# Substitutions in a nanobody modelled against a Pseudomonas ABM domain-containing protein

The starting design is a 115-residue nanobody that sits across helices and strands of its target, an ABM domain-containing protein from Pseudomonas. All structures and binding effects are computed, not measured, and may be mistaken.

Target sequence: MAIRRPLEHQLLIQSRPGHEAALAELLDRLISAAHQLPGCQSYEVQLPATTSDVWRLRGRWADSASLEAYLELPEQHLLGEIFERHALSLQACIDEAPSLGHTYREAS

Starting binder sequence: QVQLQESGGGLVQPGGSLRLSCAASGSISRFFNVGWYRQPPGKQREWVATIFYFGLIQYADSVKGRFAISRDNAKNTVYLQMNDLKPEDTAVYYCNAENMSRDSWGQGTQVTVSS

A model of the two together, with the target as the first chain:
Amino acid sequence: MAIRRPLEHQLLIQSRPGHEAALAELLDRLISAAHQLPGCQSYEVQLPATTSDVWRLRGRWADSASLEAYLELPEQHLLGEIFERHALSLQACIDEAPSLGHTYREAS
Amino acid sequence: QVQLQESGGGLVQPGGSLRLSCAASGSISRFFNVGWYRQPPGKQREWVATIFYFGLIQYADSVKGRFAISRDNAKNTVYLQMNDLKPEDTAVYYCNAENMSRDSWGQGTQVTVSS
Repeated sequence: MAIRRPLEHQLLIQSRPGHEAALAELLDRLISAAHQLPGCQSYEVQLPATTSDVWRLRGRWADSASLEAYLELPEQHLLGEIFERHALSLQACIDEAPSLGHTYREAS
Repeated sequence: QVQLQESGGGLVQPGGSLRLSCAASGSISRFFNVGWYRQPPGKQREWVATIFYFGLIQYADSVKGRFAISRDNAKNTVYLQMNDLKPEDTAVYYCNAENMSRDSWGQGTQVTVSS
């Protein structure tokens, strides 16, 4: 059996001025959908600081199959809506994540 | 690290069709945005189409309605179906896989549209 490899899904979204409420609503729906999936270990949004228009989502997934299940949900059309209508930019990174909390040292 | 291999290019008559493939390898490569670009003879490389990891698809105006991009996650492959081909579509076609921190290119496949 292969060692489980958690994935971190990060989004950096620069909101269009005046679209903060719409963006927050769409992100809440995406986060709620993620929490319904058993492979979602966490999925949170960090609101912009007072001097920033950048929103950060951070999701942690048990393995690639778990993240794939999320990306196959119909709710993923909301990311397209955000990208095209509510954001000046959207950047994403999916990469292997350390173990939750401080347990990655035990796996090494 | 994502490794990309294009295939499916060739010589075709105007009005014809071709399907290009971009096969990806490497860990987590299926989670990259994949784009097609082309470099016509003597011209700069230009963007053609992109499929985002979350499913959004975008096309350059010059190919809208004629080209279709798609992804087969089981095969880790992105396709570009090119219909109603015109001589101005002649180019080397490249695929690109990227995320916020990484960017990879294939070696290219030649498409020639000629009578």

Numbering is sequential along each chain, not by an antibody scheme. In CDR1, Arg30 forms a salt bridge with target Glu68, and Phe31 lies against target Leu67, Leu71 and Ile94. In CDR2, Tyr53 hydrogen-bonds to target His9, while Phe52, Phe54 and Leu56 cover the helical stretch from target Leu79 to Glu84. In CDR3, Met100 pairs backbone to backbone with target Ala92, and Arg102 forms a salt bridge with target Asp95. Every substitution is in the binder, and each mutant is compared with its parent, the best design up to that point.

(1) One would expect the tyrosine 53 to isoleucine mutant to bind much more weakly than the parent. Besides bonding to target His9, this CDR2 tyrosine rests against target Leu71, Ala92 and Ile94. The mutant yields no reliable pose, but a short, branched side chain probably cannot replace the ring and its hydroxyl. The starting design remains the parent.

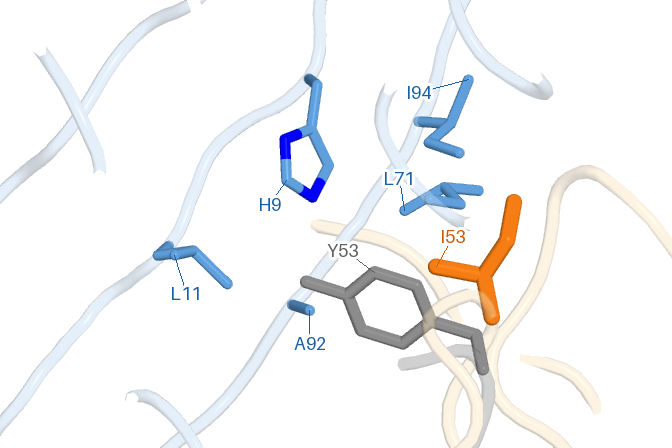
Tyrosine 53 (gray) to isoleucine (orange), with target His9, Leu71, Ala92 and Ile94 in blue. In every panel, a dashed line is a polar contact in that particular model; the description keeps to bonds found in a majority of the models.

(2) The predicted affinity of the arginine 30 to proline mutant decreases sharply. Proline removes the charge that pairs with target Glu68 and constrains the CDR1 backbone. Either could matter, as the mutant cannot be placed with confidence. The parent is kept.

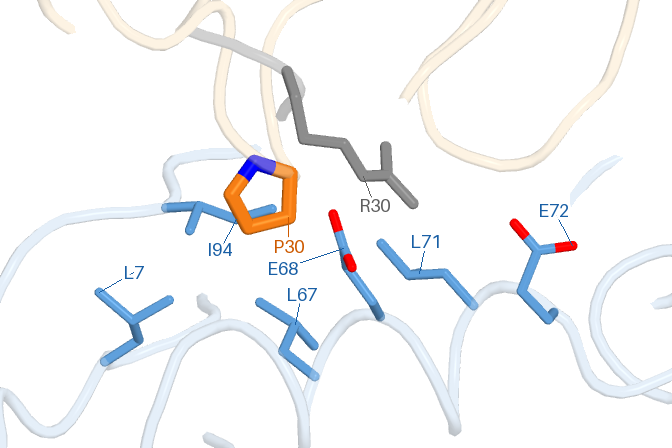
Arginine 30 to proline, laid onto the parent's pose, near target Glu68, Leu71 and Glu72.

(3) Where leucine 56 is changed to glutamine, predicted affinity falls steeply. The CDR2 leucine spans target Gly80, Phe83 and Glu84, whereas glutamine reaches only Gly80. A polar amide seems a poor partner for this helical face and its aromatic ring. Leucine stays.

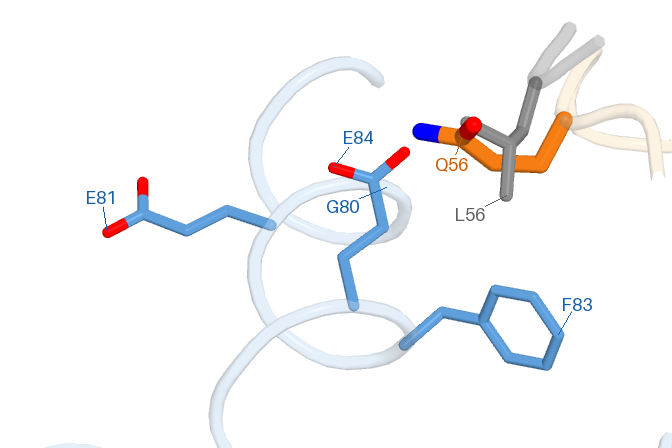
Leucine 56 to glutamine, beside target Gly80, Phe83 and Glu84.

(4) The arginine 102 to methionine mutant is expected to bind more tightly than the parent. The salt bridge from CDR3 to target Asp95 disappears, and methionine finds no lasting partner. The binder shifts: Arg30 gains a hydrogen bond to target Ser64, Phe31 moves onto target His9 and Ala92, and Tyr53 loses its bond to His9. Any benefit therefore appears indirect. This mutant becomes the parent.

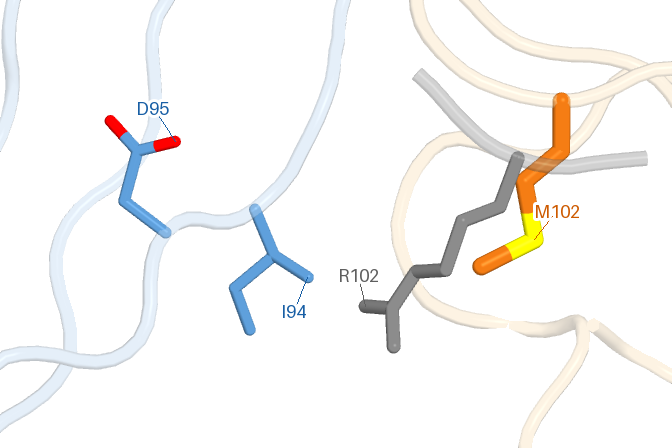
Arginine 102 to methionine, near target Ile94 and Asp95.

(5) The computed affinity of the phenylalanine 31 to tyrosine mutant decreases greatly. Phenylalanine occupies a largely nonpolar site including target Leu67, Leu71, Ala92 and Ile94, but tyrosine holds no stable contact and the binder moves. In this background, the site may not accommodate the added hydroxyl. The parent is unchanged.

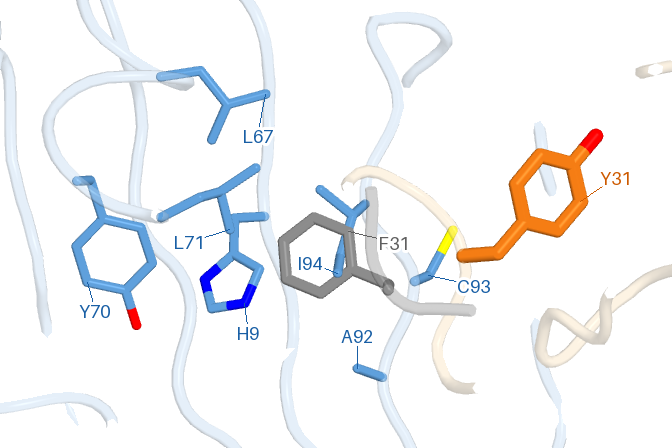
Phenylalanine 31 to tyrosine, with target His9, Leu67, Leu71, Ala92 and Ile94.

(6) Where phenylalanine 31 to tyrosine, serine 101 to tyrosine and methionine 102 to arginine are combined, predicted affinity drops. In a shifted pose, Tyr31 only grazes target Ile94, Tyr101 in CDR3 settles on target Cys93, and Arg102 has no consistent partner. The lost packing at position 31 may outweigh the gain, although the effects cannot be separated. None is carried forward.

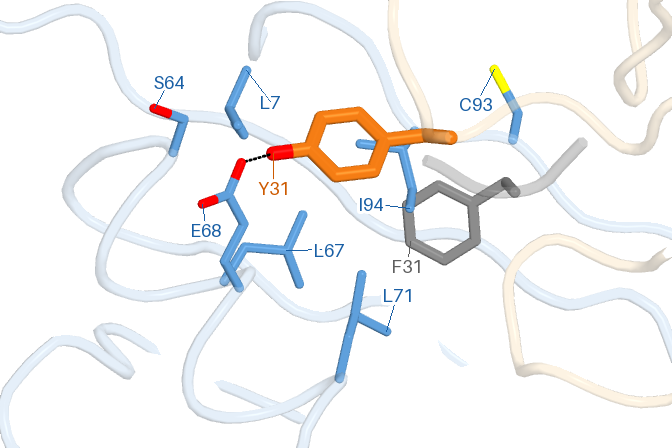
Phenylalanine 31 to tyrosine in this triple mutant, with target Leu67, Leu71 and Ile94.

(7) One would expect the serine 29 to tryptophan mutant to bind far more weakly than the parent. The CDR1 serine merely brushes target Glu68 and Leu71. Tryptophan packs broadly, from target Leu7 to Ile94, and hydrogen-bonds to Glu68, but the binder shifts and Arg30 loses its bonds to target Ser64 and Glu68. The large ring seems to gain its contacts at its neighbor's expense. The parent is retained.

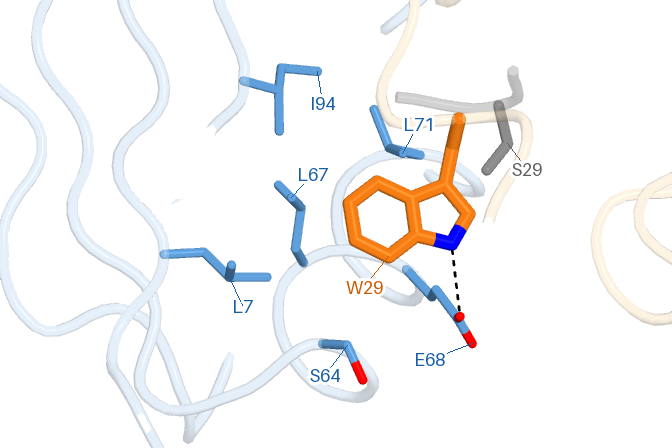
Serine 29 to tryptophan, among target Leu7, Ser64, Leu67, Glu68, Leu71 and Ile94.

(8) The modelled affinity of the tyrosine 53 to phenylalanine mutant decreases sharply. Without its hydroxyl, the ring keeps target Leu11, Leu79 and Ala92 but exchanges Leu71 for Leu90. This parent already lacks the hydrogen bond to target His9, so the contacts do not readily explain so large a loss. Tyrosine stays.

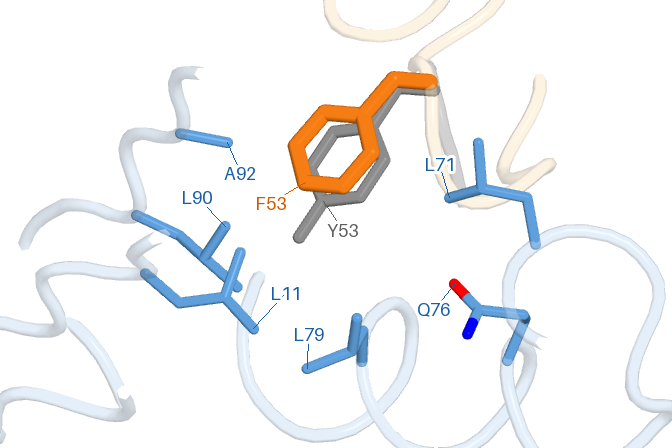
Tyrosine 53 to phenylalanine, with target Leu11, Leu71, Leu79, Leu90 and Ala92.

(9) Where serine 29 becomes threonine, predicted affinity falls substantially. Threonine packs against target Leu71, but the pose changes and Phe31 leaves target His9, Leu67 and Leu71. As with tryptophan, a closer contact here appears to unsettle the rest of CDR1. The substitution is not kept.

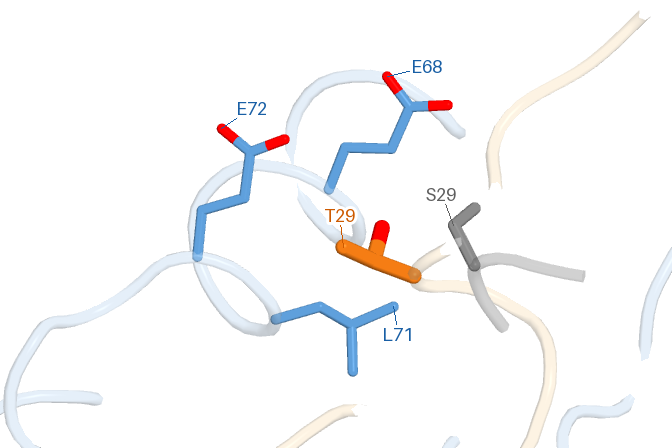
Serine 29 to threonine, near target Glu68, Leu71 and Glu72.

(10) The arginine 30 to leucine mutant is expected to bind much more weakly than the parent. Leucine lies against target Leu67, Glu68 and Ile94 but can form neither the salt bridge to Glu68 nor the hydrogen bond to target Ser64. The binder shifts, and Phe31 again loses target Leu67 and Leu71. Arginine's polar contacts may hold the loop in register. The parent stands.

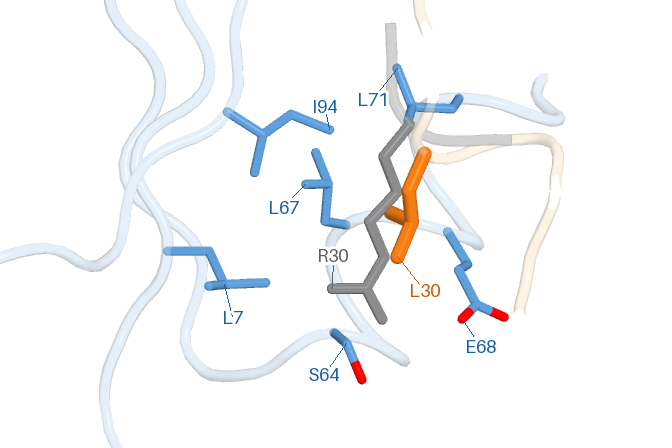
Arginine 30 to leucine, with target Ser64, Leu67, Glu68 and Ile94.

(11) The predicted affinity of the methionine 100 to threonine mutant decreases greatly. This CDR3 methionine stretches over target strand residues Gln10, Leu12 and Gln91 to Cys93. No dependable pose emerges for threonine, which is probably too short to cover that surface. Methionine stays.

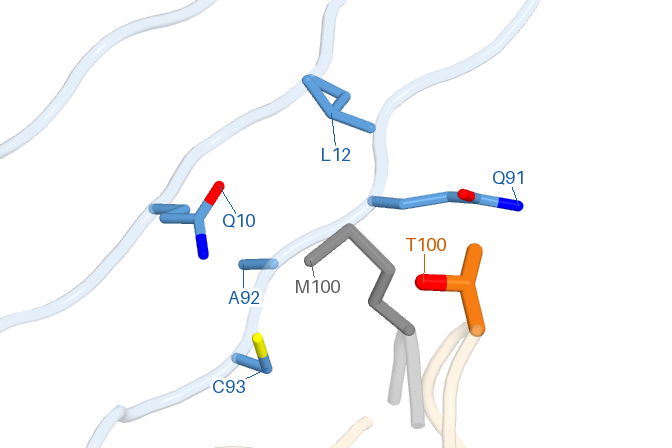
Methionine 100 to threonine, laid onto the parent's pose, with target Gln10, Leu12, Gln91, Ala92 and Cys93.

(12) Where serine 29 to isoleucine, phenylalanine 31 to tyrosine and serine 101 to tyrosine are combined, predicted affinity climbs. Ile29 makes no persistent contact, and Tyr101 rests on target Cys93. Tyr31 now packs against target Leu67, Leu71 and Ile94 and hydrogen-bonds to Glu68. In the shifted pose, Arg30 switches to target Glu72 and the Leu71 backbone, and Tyr53 regains its bond to target His9. The new arrangement seems to give the Tyr31 hydroxyl a partner, though no single substitution can be credited. This mutant becomes the parent.

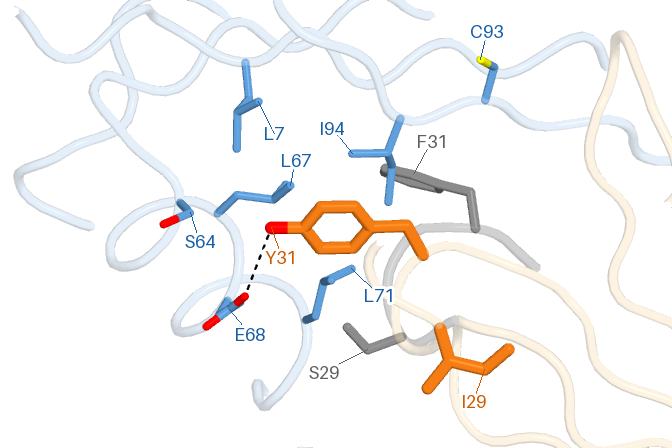
Phenylalanine 31 to tyrosine and serine 29 to isoleucine, with target Leu67, Glu68, Leu71 and Ile94.

(13) One would expect the mutant combining arginine 30 to phenylalanine, phenylalanine 54 to isoleucine and tyrosine 101 to tryptophan to bind far more weakly than the parent. It removes the charge facing target Glu72 and the ring against target Leu79, Gly80 and Phe83, and enlarges the ring on target Cys93. No trustworthy pose results. The cause is unresolved, although the other replacements of Arg30 also fare poorly. The parent is kept.

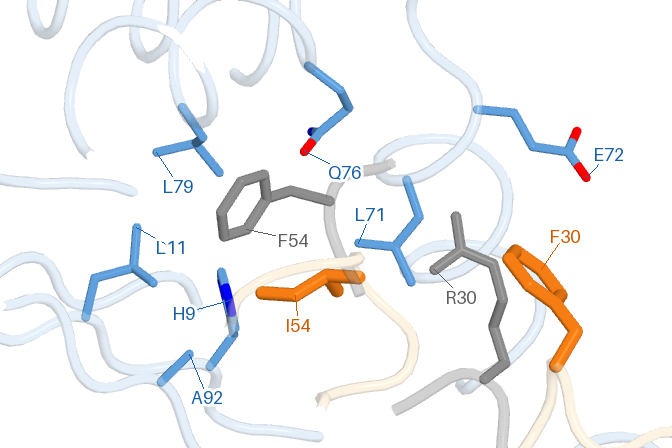
Phenylalanine 54 to isoleucine and arginine 30 to phenylalanine, with target Leu71, Glu72, Gln76 and Leu79.

(14) The computed affinity of the tyrosine 31 to proline mutant decreases steeply. Proline keeps only target Ile94, giving up Leu67, Leu71 and the hydrogen bond to Glu68. Its small ring presumably cannot span the site as an aromatic side chain can. Tyrosine stays.

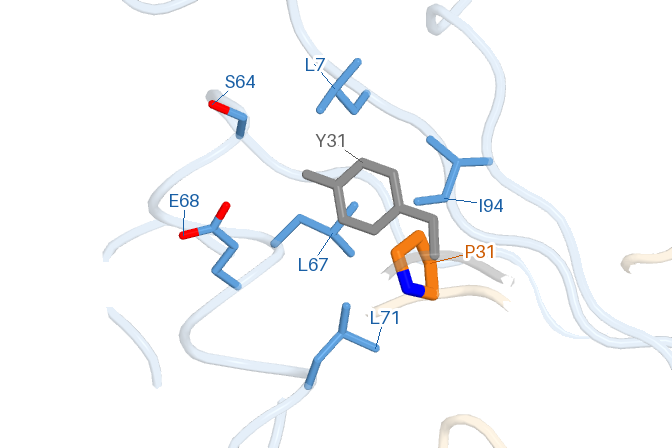
Tyrosine 31 to proline, with target Leu67, Glu68, Leu71 and Ile94.

(15) Where isoleucine 57 is changed to proline, predicted affinity falls sharply. Neither residue has a stable contact with the target, but nearby Phe54 exchanges target Phe83 for Leu90. Proline may distort the backbone that supports CDR2. The parent is unchanged.

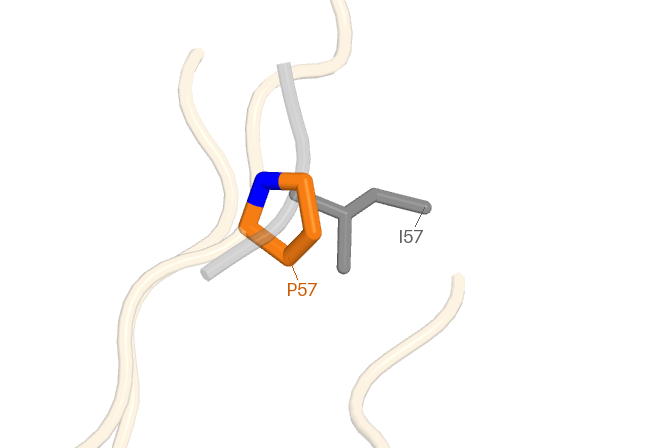
Isoleucine 57 to proline, with no target residue close enough to be drawn.

(16) The methionine 102 to arginine mutant is expected to bind more tightly than the parent. Methionine has no regular partner, whereas arginine forms a salt bridge with Glu96 in a target loop. Asn99 and Tyr101 also engage Glu96, and Tyr101 hydrogen-bonds to target Gln10, although Tyr53 loses its bond to His9. Arginine paired with target Asp95 in the starting design and with nothing in mutant 6, so its value seems to depend on the surrounding pose. This mutant becomes the parent.

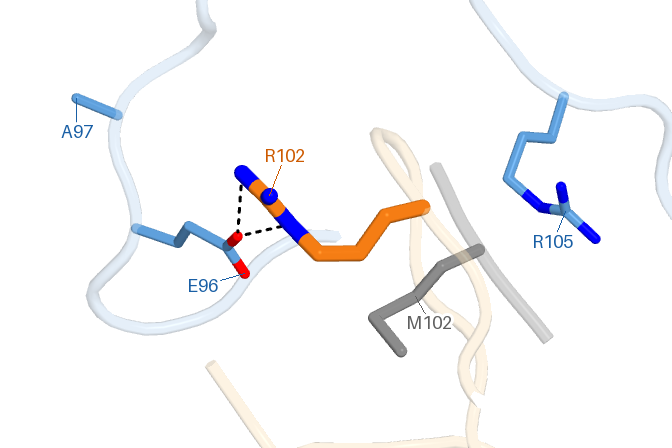
Methionine 102 to arginine, near target Glu96, Ala97 and Arg105.

(17) The predicted affinity of the methionine 100 to phenylalanine mutant decreases. The backbone hydrogen bond to target Ala92 survives, but contact with target Leu11 and Leu12 is lost. A rigid ring apparently follows the strand surface less well than a long, flexible chain. The parent is retained.

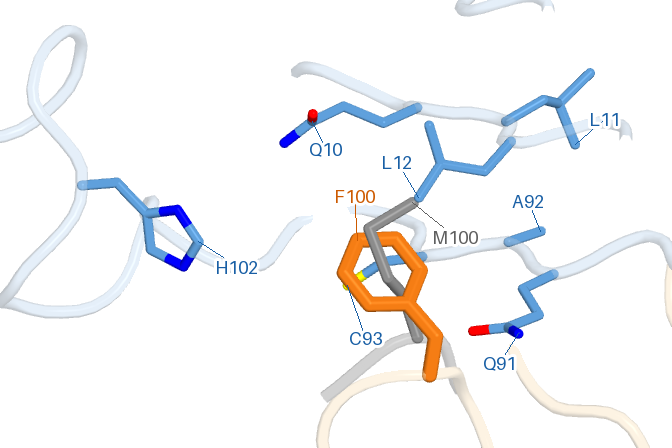
Methionine 100 to phenylalanine, with target Gln10, Leu11, Leu12, Gln91, Ala92 and Cys93.

Mutant 16 is the best design overall, with a confidently modelled interface and much stronger predicted binding than the starting design. It differs from the start by Ile29, Tyr31 and Tyr101, with Arg102 restored.

Final binder sequence: QVQLQESGGGLVQPGGSLRLSCAASGSIIRYFNVGWYRQPPGKQREWVATIFYFGLIQYADSVKGRFAISRDNAKNTVYLQMNDLKPEDTAVYYCNAENMYRDSWGQGTQVTVSS

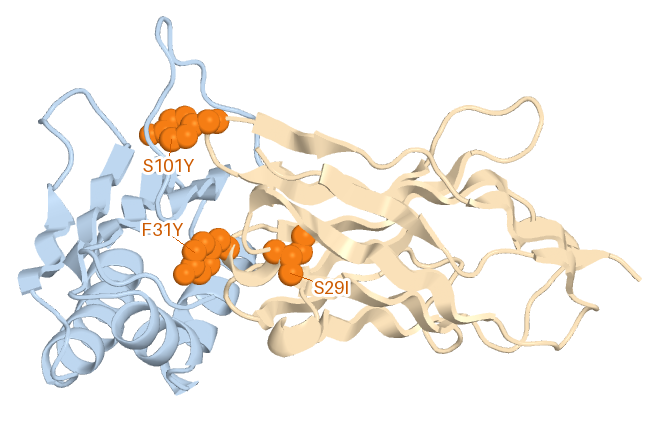
The final complex, with the target in pale blue, the binder in pale orange and the side chains that differ from the start as orange spheres.

The predictions favor aromatic and other hydrophobic side chains at the center of this interface. Binder position 31 suits an aromatic ring against target Leu67, Leu71 and Ile94, with tyrosine favored only alongside Ile29 and Tyr101. Tyr53 lies on target Leu11, Leu71, Ala92 and Ile94, while Phe52, Phe54 and Leu56 cover the helix around target Phe83. Position 100 suits a flexible methionine across the target strands, with its backbone bonded to Ala92.

At the edges, the predictions favor arginine facing acidic residues: Arg30 at target Glu72 and, with Asn99 and Tyr101 also engaged, Arg102 at target Glu96. They disfavor removing the charge at binder position 30, replacing Tyr53 or Met100, glutamine at 56, proline at 30, 31 or 57, and side chains at 29 that gain contacts by displacing their neighbors.